Substitutions in an antibody Fv against an SCP-2 sterol transfer family protein

The target is an SCP-2 sterol transfer family protein from Gammaproteobacteria: MTKFDLLLVFMAGRMQYLSHHHAGFMAMLHNRQFVIQLQTSDMSSVRYFSIKNRRIRSHAQAHNKPDFSLSFKDADYAVKILSKATPMAFMKGMQEGNIKMEGDFGLLMWFNNAAKYLQPDVPKPVRQAIKWVKSQRQNKRQAA

The starting Fv, with heavy chain (HC) and light chain (LC) each numbered sequentially, is: VH: DVQLQESGPSLVKPSQTLSLTCSVTGDSLNLIILSWIRKFPGNRLEYMGYVLLDGRTYYNPSLKSRISITRDTSKNQYYLDLNSVTTEDTATYYCANYGFDYWGQGTLVTVSA VL: DIVLTQSPATLSVTPGNSVSLSCRASQSRNNFLHWYQQKSHESPRLLIKAADERVSGIPSRFSGSGSGTDFTLSINSVETEDFGMYFCQQTHRKSITFGGGTKLEIK

Predicted structure:
């Protein structure tokens, strides 16, 4: 069992919890049916997520025909990219062949939006305050 | 947080190649797929194709023999080449991200003798 | 390829009244249908994604509905700024197409 396998189990549990408890995440499941698969290139780690009838199911195996898949060169790289990587690191990984997408590329946008809910919860007023502070720092540096 | 801008000639003669550039700023997963769309004088929109960051492309079958979409990641630029143009290729050309929530301003290209 | 048929081609409305615009897809499974507004001399503006998800910053008088092959854009209490072209778009896999558009004009 790799760190990537453990991360995938955490993602599955978190999304299942959010599907019953978070209105924003529940809205992302509305009127949708698809399968997303995350894997390593050698398939040593694989998990698919099935969205149907406002429910998420997950299995630690390859699906016969996922609608969208992300392949990472190996498990350590997958954990690095999924845990703390910036959008630029993900884009660079794709350019270098370390990340490969197949299938319905529109589901990448769904996955990106879902991933925002997997980050530690920060209350909305606190997030707004943080964004405001960051914008003031950027404006101050630009003015200098 | 993403800005797109088309550039290139506004007038192209029939049988020549139309070449346009889309310059992009911003670091977002929305930039993984860059699309070209055109609007004809009759207000009809036509999806032309896309290119992924890994270089894979999709082209509208109606244009497949004439179209090429490429990128230069070091410059954050994407290119449209449309070969053997006719007056029917007169349109406003747009680049957009795949989510289509960011569009360039558009550039009118007239194909005329 | 998926064909999107929009109706009516032109819709005349007095500001303050409500309207519905239709988009019919020839075929769809896992259909992502989106709605755009385009005013004269402007780029298209995404209003509704995934049939019913209003984009941030879009007024609440715009709403989308439908699934499968029949989709509707509703505008409650049309304002003078709403006049222009409206397009639907399908983004299922490699088949990306636009509908022919509906012109919303003042009556």
């Amino acid at each position: 069992m790799t760190k990537f396998d453990l991360l995938l189990v955490f993602m599955a549990g978190r999304m299942q919890y959010l599907s019953h408890h978070h209105a924003g995440f529940m809205a992302m499941l509305h009127n949708r049916q698809f399968v997303i698969q995350l894997q390593t290139s050698d398939m040593s780690s694989v998990r698919y997520f099935s969205i149907k009838n406002r429910r998420i199911r997950s299995h630690a195996q390859a699906h016969n025909k996922p609608d969208f898949s992300l392949s990472f060169k190996d498990a350590d790289y997958a954990v690095k990219i999924l845990s703390k990587a910036t959008p630029m690191a993900f884009m660079k990984g794709m350019q270098e062949g370390n990340i490969k997408m197949e299938g319905d590329f529109g589901l990448l946008m769904w996955f990106n939006n879902a991933a925002k809910y997997l980050q530690p919860d920060v209350p909305k007023p606190v997030r707004q305050a943080i964004k405001w502070v960051k914008s003031q720092r950027q404006n101050k540096r630009q003015a200098a | 947080d993403v800005q797109l801008q088309e550039s290139g000639p506004s007038l192209v003669k029939p049988s020549q190649t139309l070449s346009l550039t889309c310059s992009v700023t911003g670091d977002s997963l929305n930039l993984i797929i860059l699309s070209w769309i055109r609007k004809f004088p009759g207000n009809r929109l036509e999806y032309m194709g896309y290119v992924l960051l890994d270089g894979r492309t999709y082209y509208n079958p109606s244009l497949k023999s004439r179209i090429s979409i490429t990128r230069d990641t070091s410059k954050n630029q994407y290119y449209l080449d449309l070969n053997s143009v006719t007056t029917e290729d007169t349109a406003t050309y747009y680049c957009a991200n795949y989510g289509f929530d960011y569009w360039g301003q558009g550039t009118l290209v007239t194909v005329s003798a | 390829d998926i064909v999107l048929t929009q109706s009516p081609a032109t819709l005349s409305v007095t500001p303050g009244n409500s309207v519905s615009l239709s988009c019919r897809a020839s075929q769809s499974r896992n259909n992502f249908l989106h709605w755009y507004q385009q005013k004269s001399h402007e780029s298209p503006r995404l209003l509704i994604k995934a049939a019913d998800e209003r984009v941030s910053g879009i007024p609440s008088r715009f709403s989308g509905s439908g699934s499968g092959t029949d989709f509707t854009l509703s505008i409650n209490s049309v304002e003078t700024e709403d006049f222009g072209m409206y397009f639907c778009q399908q983004t299922h896999r490699k088949s990306i197409t636009f509908g022919g558009g509906t012109k919303l004009e003042i009556k």

All structures and changes in binding are computed predictions, and none has been checked by experiment.

The first step changes HC Tyr98 to Leu in CDR-H3, where the tyrosine rests against target Phe105 and Gly106. The predicted consequence for complex formation is a large loss. No reliable binding mode emerges, so in this setting the smaller leucine may not make up for the ring. The starting design remains the current lead.

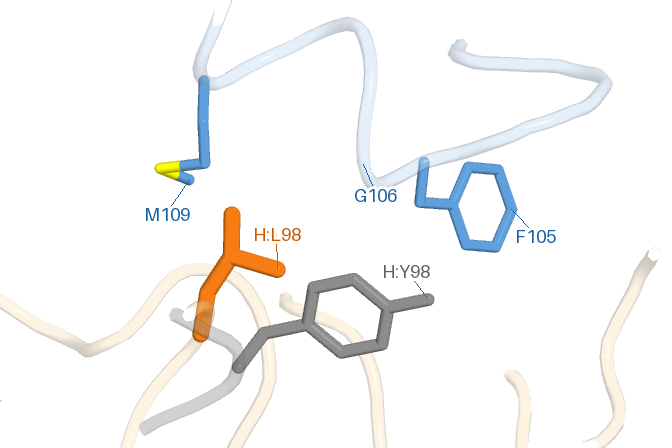
HC Tyr98 to Leu, overlaid on the earlier pose near target Phe105, Gly106 and Met109, with the old side chain gray, the new one orange and target residues blue. Throughout, dashed lines are the polar contacts of just the one model drawn; the text goes by what most predictions agree on, which may be fewer bonds.

The next step combines HC Leu29 to Ile, HC Arg56 to Tyr and LC Ala50 to Val. Leu29 contacts target Pro87, Phe90 and Asn112, Arg56 binds target Glu102 and the Met101 backbone, and Ala50 grazes target Arg32. With these substitutions, predicted association deteriorates sharply. The model cannot place the complex with confidence. Losing the arginine's salt bridge is a plausible cause, though any of the three could contribute.

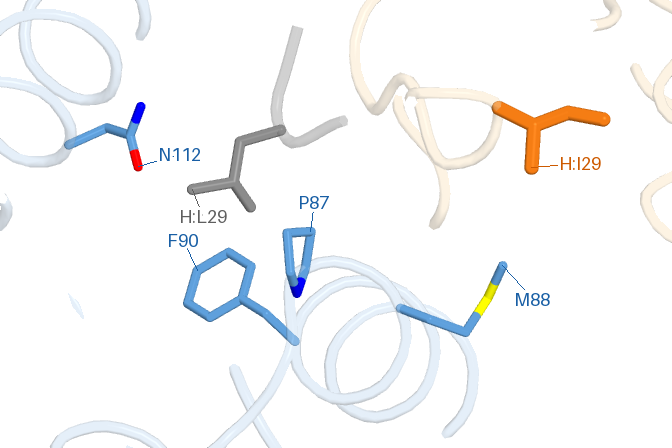
HC Leu29 to Ile, overlaid on the earlier pose near target Pro87, Met88, Phe90 and Asn112.

HC Ser28 to Tyr alters a CDR-H1 residue that only brushes target Pro87 and Met91. This binder is predicted to underperform the current lead badly. Its position on the target becomes uncertain, perhaps because there is no room for a ring so close to the helix.

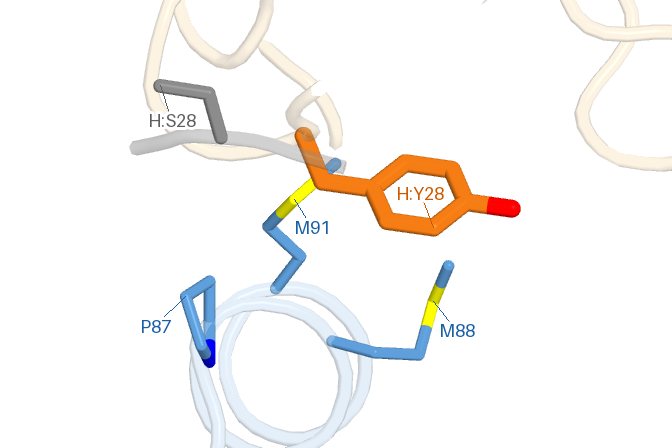
HC Ser28 to Tyr, overlaid on the earlier pose near target Pro87, Met88 and Met91.

Next come HC Asp27 to Asn, LC Phe32 to Gln and LC Arg93 to Thr. Asp27 lies against target Met88 and Phe32 against target Leu107, while Arg93 pairs with target Asp67 and touches Asp104. The computed effect on complex formation is about nil, and the lead stays. Asn27 keeps the Met88 contact, Gln32 just reaches target Arg32, and Thr93 has no lasting partner. The Asp67 salt bridge therefore looks dispensable, unless the other changes compensate.

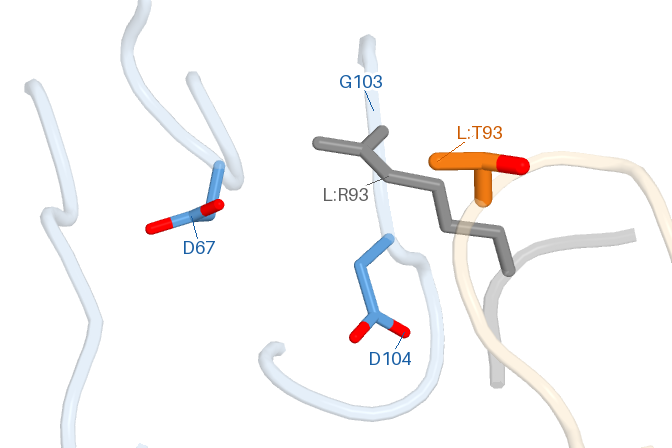
LC Arg93 to Thr, with target Asp67, Gly103 and Asp104.

The following step makes HC Leu29 to Phe, HC Asn30 to Ser and HC Tyr98 to Leu. Leu29 sits on target Pro87, Phe90 and Asn112, Asn30 skims target Met109, and Tyr98 meets target Phe105 and Gly106. Modelled association improves, and this variant becomes the current lead. Phe29 keeps the leucine's partners and adds target Leu108, Ser30 makes no steady contact, and Leu98 lies on target Phe105 and Met109. LC Phe32 also picks up target Phe34. The larger ring probably fills the hydrophobic helical surface better, but the credit cannot be divided. Since Leu98 did poorly alone, its effect evidently depends on its neighbors.

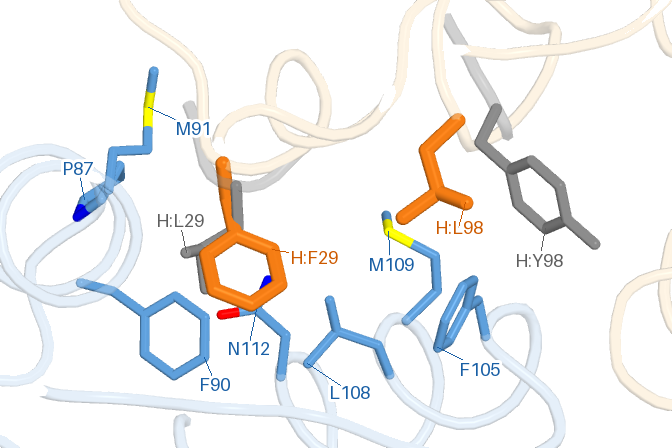
HC Leu29 to Phe and Tyr98 to Leu, with target Pro87, Phe90, Phe105, Leu108, Met109 and Asn112.

HC Ser28 to Arg is then tried with LC Thr91 to Ser and LC Arg93 to Asn. All three make only glancing contacts: Ser28 with target Pro87 and Met91, Thr91 with target Asp104, and Arg93 with target Lys65, Pro66 and Gly103 through Phe105. The variant is expected to fall far short of the current lead. It has no dependable docking arrangement. A bulky residue at HC 28 is again suspect, although the CDR-L3 changes may share the blame.

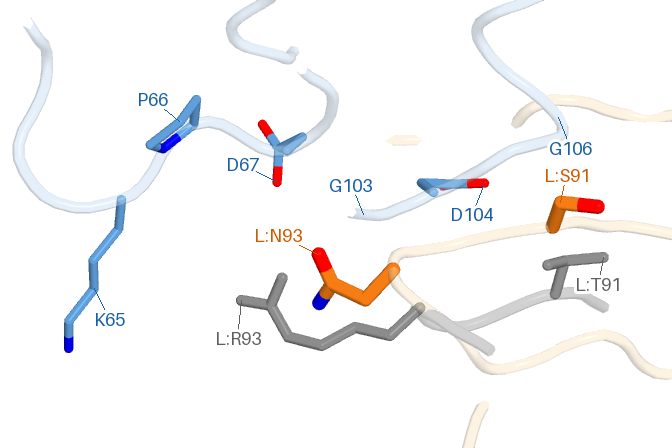
LC Arg93 to Asn and Thr91 to Ser, with target Lys65, Pro66, Asp67, Gly103 and Asp104.

Another step joins HC Phe29 to Ile, HC Arg56 to Asn and LC Lys49 to Ser. Phe29 covers target Pro87, Phe90, Leu108 and Asn112, Arg56 holds target Glu102 and the Met101 backbone, and the framework Lys49 grazes target Asn113. The prediction for complex formation is a heavy loss. No convincing complex is found. Giving up a ring and a salt bridge together probably weakens two anchors at once.

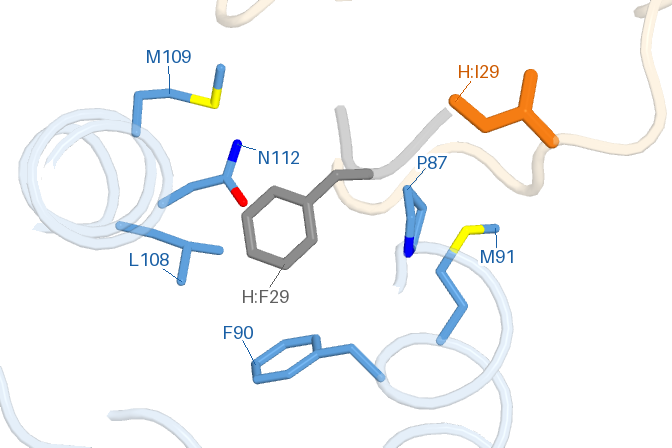
HC Phe29 to Ile, overlaid on the earlier pose near target Pro87, Phe90, Leu108 and Asn112.

LC Phe32 to Ile replaces a CDR-L1 ring that now contacts target Arg32, Phe34, Leu107 and Trp110. With this substitution, computed association worsens greatly. The pose is no longer well defined. A short side chain branched at its beta carbon may fit this pocket poorly. Hydrophobicity alone is not the explanation, since glutamine was tolerated in an earlier combination.

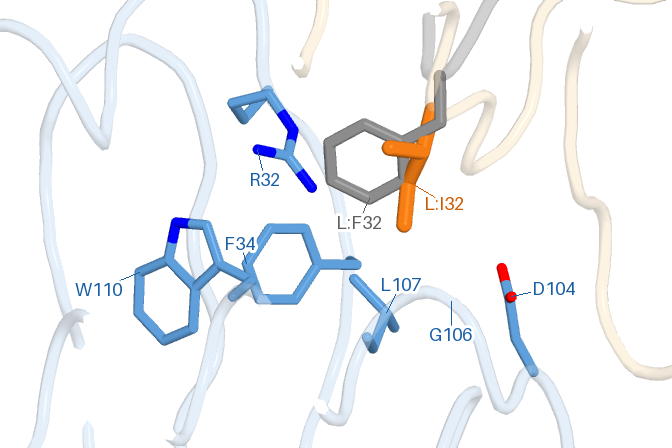
LC Phe32 to Ile, with target Arg32, Phe34, Leu107 and Trp110.

LC Phe32 to Val alters that same ring, together with LC Glu53 to Arg, where the glutamate lightly touches target Arg32. This binder is predicted to trail the current lead by a wide margin. Again the model settles on no clear pose. Valine shares isoleucine's branching, and the new arginine could repel target Arg32, but the two effects cannot be separated.

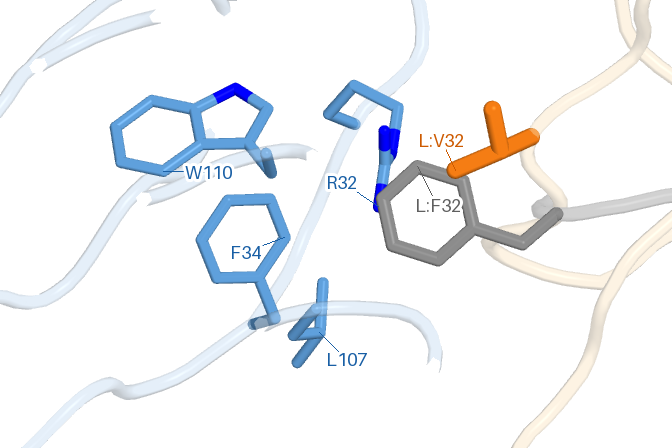
LC Phe32 to Val, with target Arg32, Phe34, Leu107 and Trp110.

HC Ile32 to Val removes one methyl group from a CDR-H1 side chain nestled among target Phe90, Met91, Met94 and Met101. The predicted result for complex formation is a large gain, making this the current lead. Val32 gives up Met91 and reaches target Leu108. HC Phe29 trades Leu108 for target Ala85 and Thr86, and HC Ser30 now meets target Met109. The isoleucine was probably a little too large, and trimming it seems to let the whole loop settle.

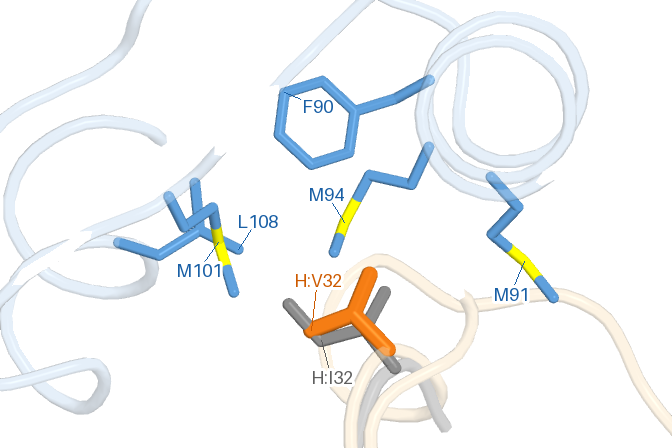
HC Ile32 to Val, with target Phe90, Met91, Met94, Met101 and Leu108.

LC Asn31 to Thr and LC His92 to Tyr follow. The asparagine hydrogen-bonds to the side chain and backbone of target Asn31, while the histidine has no regular partner. Association improves in the model, and both are carried forward. Thr31 simply rests against target Asn31, and Tyr92 brushes target Asp67 and Asp104. Elsewhere, LC Lys94 gains contact with target Gly103 and a backbone hydrogen bond to Asp104, HC Asp27 bonds to the target Met88 backbone, and LC Phe32 leaves target Phe34. The benefit may thus be indirect, and neither substitution can claim it alone.

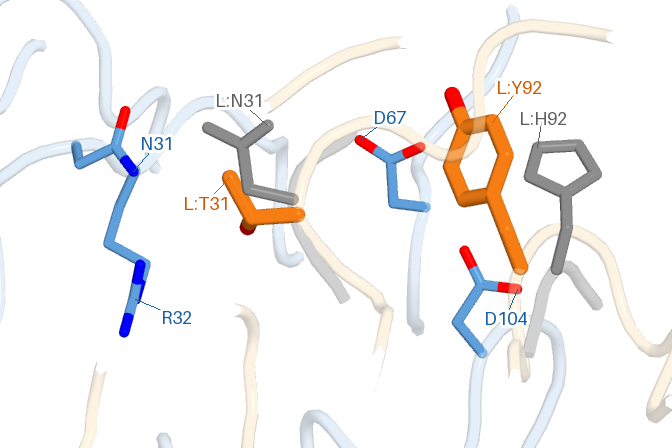
LC Asn31 to Thr and His92 to Tyr, with target Asn31, Arg32, Asp67 and Asp104.

The next pair is HC Phe29 to Ile and HC Val32 to Ser. Phe29 spans target Ala85, Thr86, Pro87, Phe90 and Asn112, and Val32 contacts target Phe90, Met94, Met101 and Leu108. The variant is expected to bind far less well than the current lead. It yields no trustworthy pose. Serine puts a hydroxyl into a greasy pocket just as the neighboring ring is removed, and both are likely to cost packing.

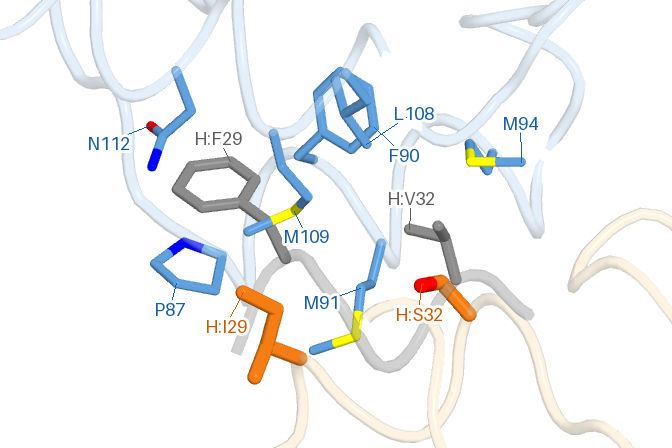
HC Phe29 to Ile and Val32 to Ser, overlaid on the earlier pose near target Pro87, Phe90, Met94, Leu108 and Asn112.

HC Leu98 to Tyr restores the original residue where leucine now touches target Phe105, Leu108 and Met109. The computed consequence for complex formation is a loss. Tyr98 returns to Phe105 and Gly106. HC Leu31 and Ile33 gain target Met91 and Met101 respectively, but HC Asp27 loses its hydrogen bond to target Met88. With the remodelled CDR-H1, leucine appears to suit this helix better, the reverse of the first step.

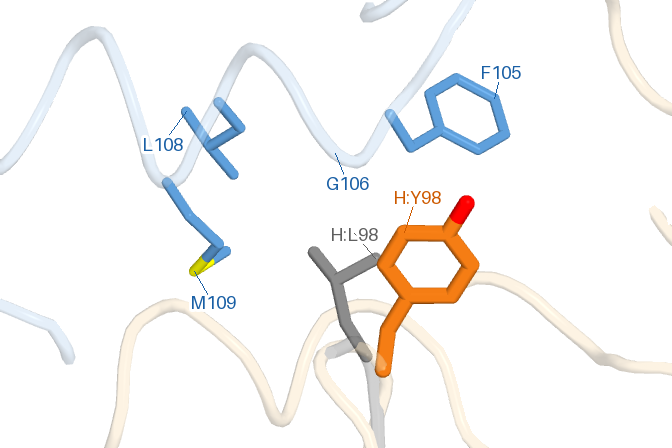
HC Leu98 to Tyr, with target Phe105, Gly106, Leu108 and Met109.

HC Phe29 to Ile is now paired with LC Thr31 to Leu. The ring lies on target Ala85 through Pro87, Phe90 and Asn112, and the threonine on target Asn31. Predicted association deteriorates. Ile29 keeps Phe90 and Asn112 but shifts to target Leu108 and Met109, and Leu31 finds no stable contact. LC Asp52 loses its hydrogen bond to target Asn31, and LC Lys94 lets go of target Gly103 and Asp104, so both chains seem to lose grip. Because a pose survives with Ile29 here, Ser32 probably contributed to the earlier, larger drop.

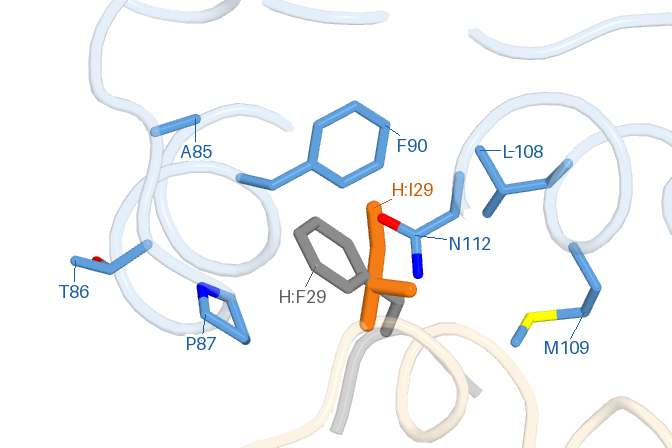
HC Phe29 to Ile, with target Ala85, Thr86, Pro87, Phe90, Leu108, Met109 and Asn112.

A further step combines HC Leu31 to Lys, HC Arg56 to Phe and LC Asp52 to Asn. Leu31 grazes target Met91. Arg56 binds target Glu102 and the Met101 backbone while lying against the like-charged Lys100, and Asp52 bonds to target Asn31 and Arg32. This binder is predicted to underperform the current lead severely. Its placement is unresolved. Two salt bridges are removed at once, which probably outweighs any relief of repulsion from Lys100.

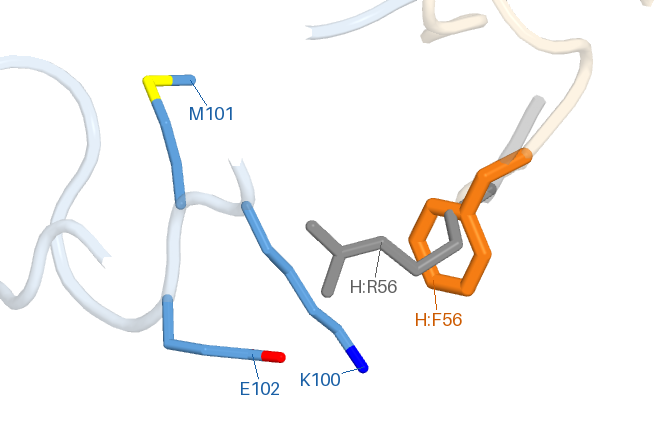
HC Arg56 to Phe, overlaid on the earlier pose near target Lys100, Met101 and Glu102.

The best design carries HC Leu29 to Phe, Asn30 to Ser, Ile32 to Val and Tyr98 to Leu, plus LC Asn31 to Thr and His92 to Tyr. It is predicted to bind far better than the start, with a confidently modelled interface.

Its sequence is: VH: DVQLQESGPSLVKPSQTLSLTCSVTGDSFSLVILSWIRKFPGNRLEYMGYVLLDGRTYYNPSLKSRISITRDTSKNQYYLDLNSVTTEDTATYYCANLGFDYWGQGTLVTVSA VL: DIVLTQSPATLSVTPGNSVSLSCRASQSRNTFLHWYQQKSHESPRLLIKAADERVSGIPSRFSGSGSGTDFTLSINSVETEDFGMYFCQQTYRKSITFGGGTKLEIK

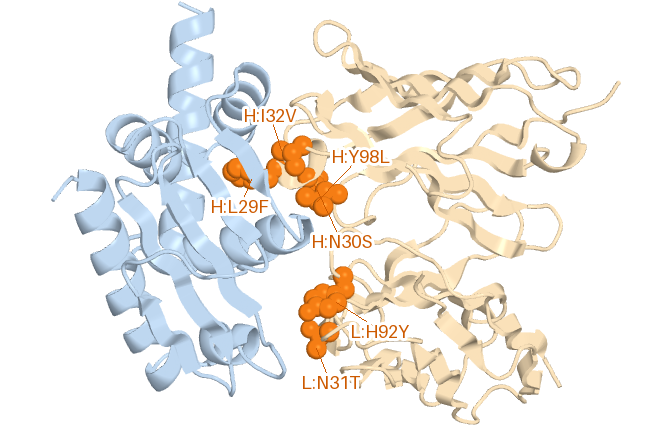
The final complex, with the target pale blue, the binder pale orange and side chains that differ from the start as orange spheres.

The predictions favor closely fitted hydrophobic side chains against the target helices bearing Phe90, Met94, Phe105, Leu108 and Met109. That means a ring at HC 29, a small nonpolar valine at HC 32 and, alongside these, leucine at HC 98. HC Ile33, Tyr50 and Leu52 also surround target Phe105, though they were never varied. LC Phe32 is worth keeping against target Leu107.

Around that core, the models favor complementary charges: HC Arg56 facing target Glu102 and LC Asp52 facing target Arg32, although neither was changed alone. LC Thr31 and Tyr92 are favored as a pair, and come with LC Lys94 engaging target Glu102 through Asp104. The predictions argue against bulk at HC 28 and beta-branched residues at LC 32 and, on the weaker evidence of combined substitutions, against isoleucine at HC 29, serine at HC 32 and removing either of those charges.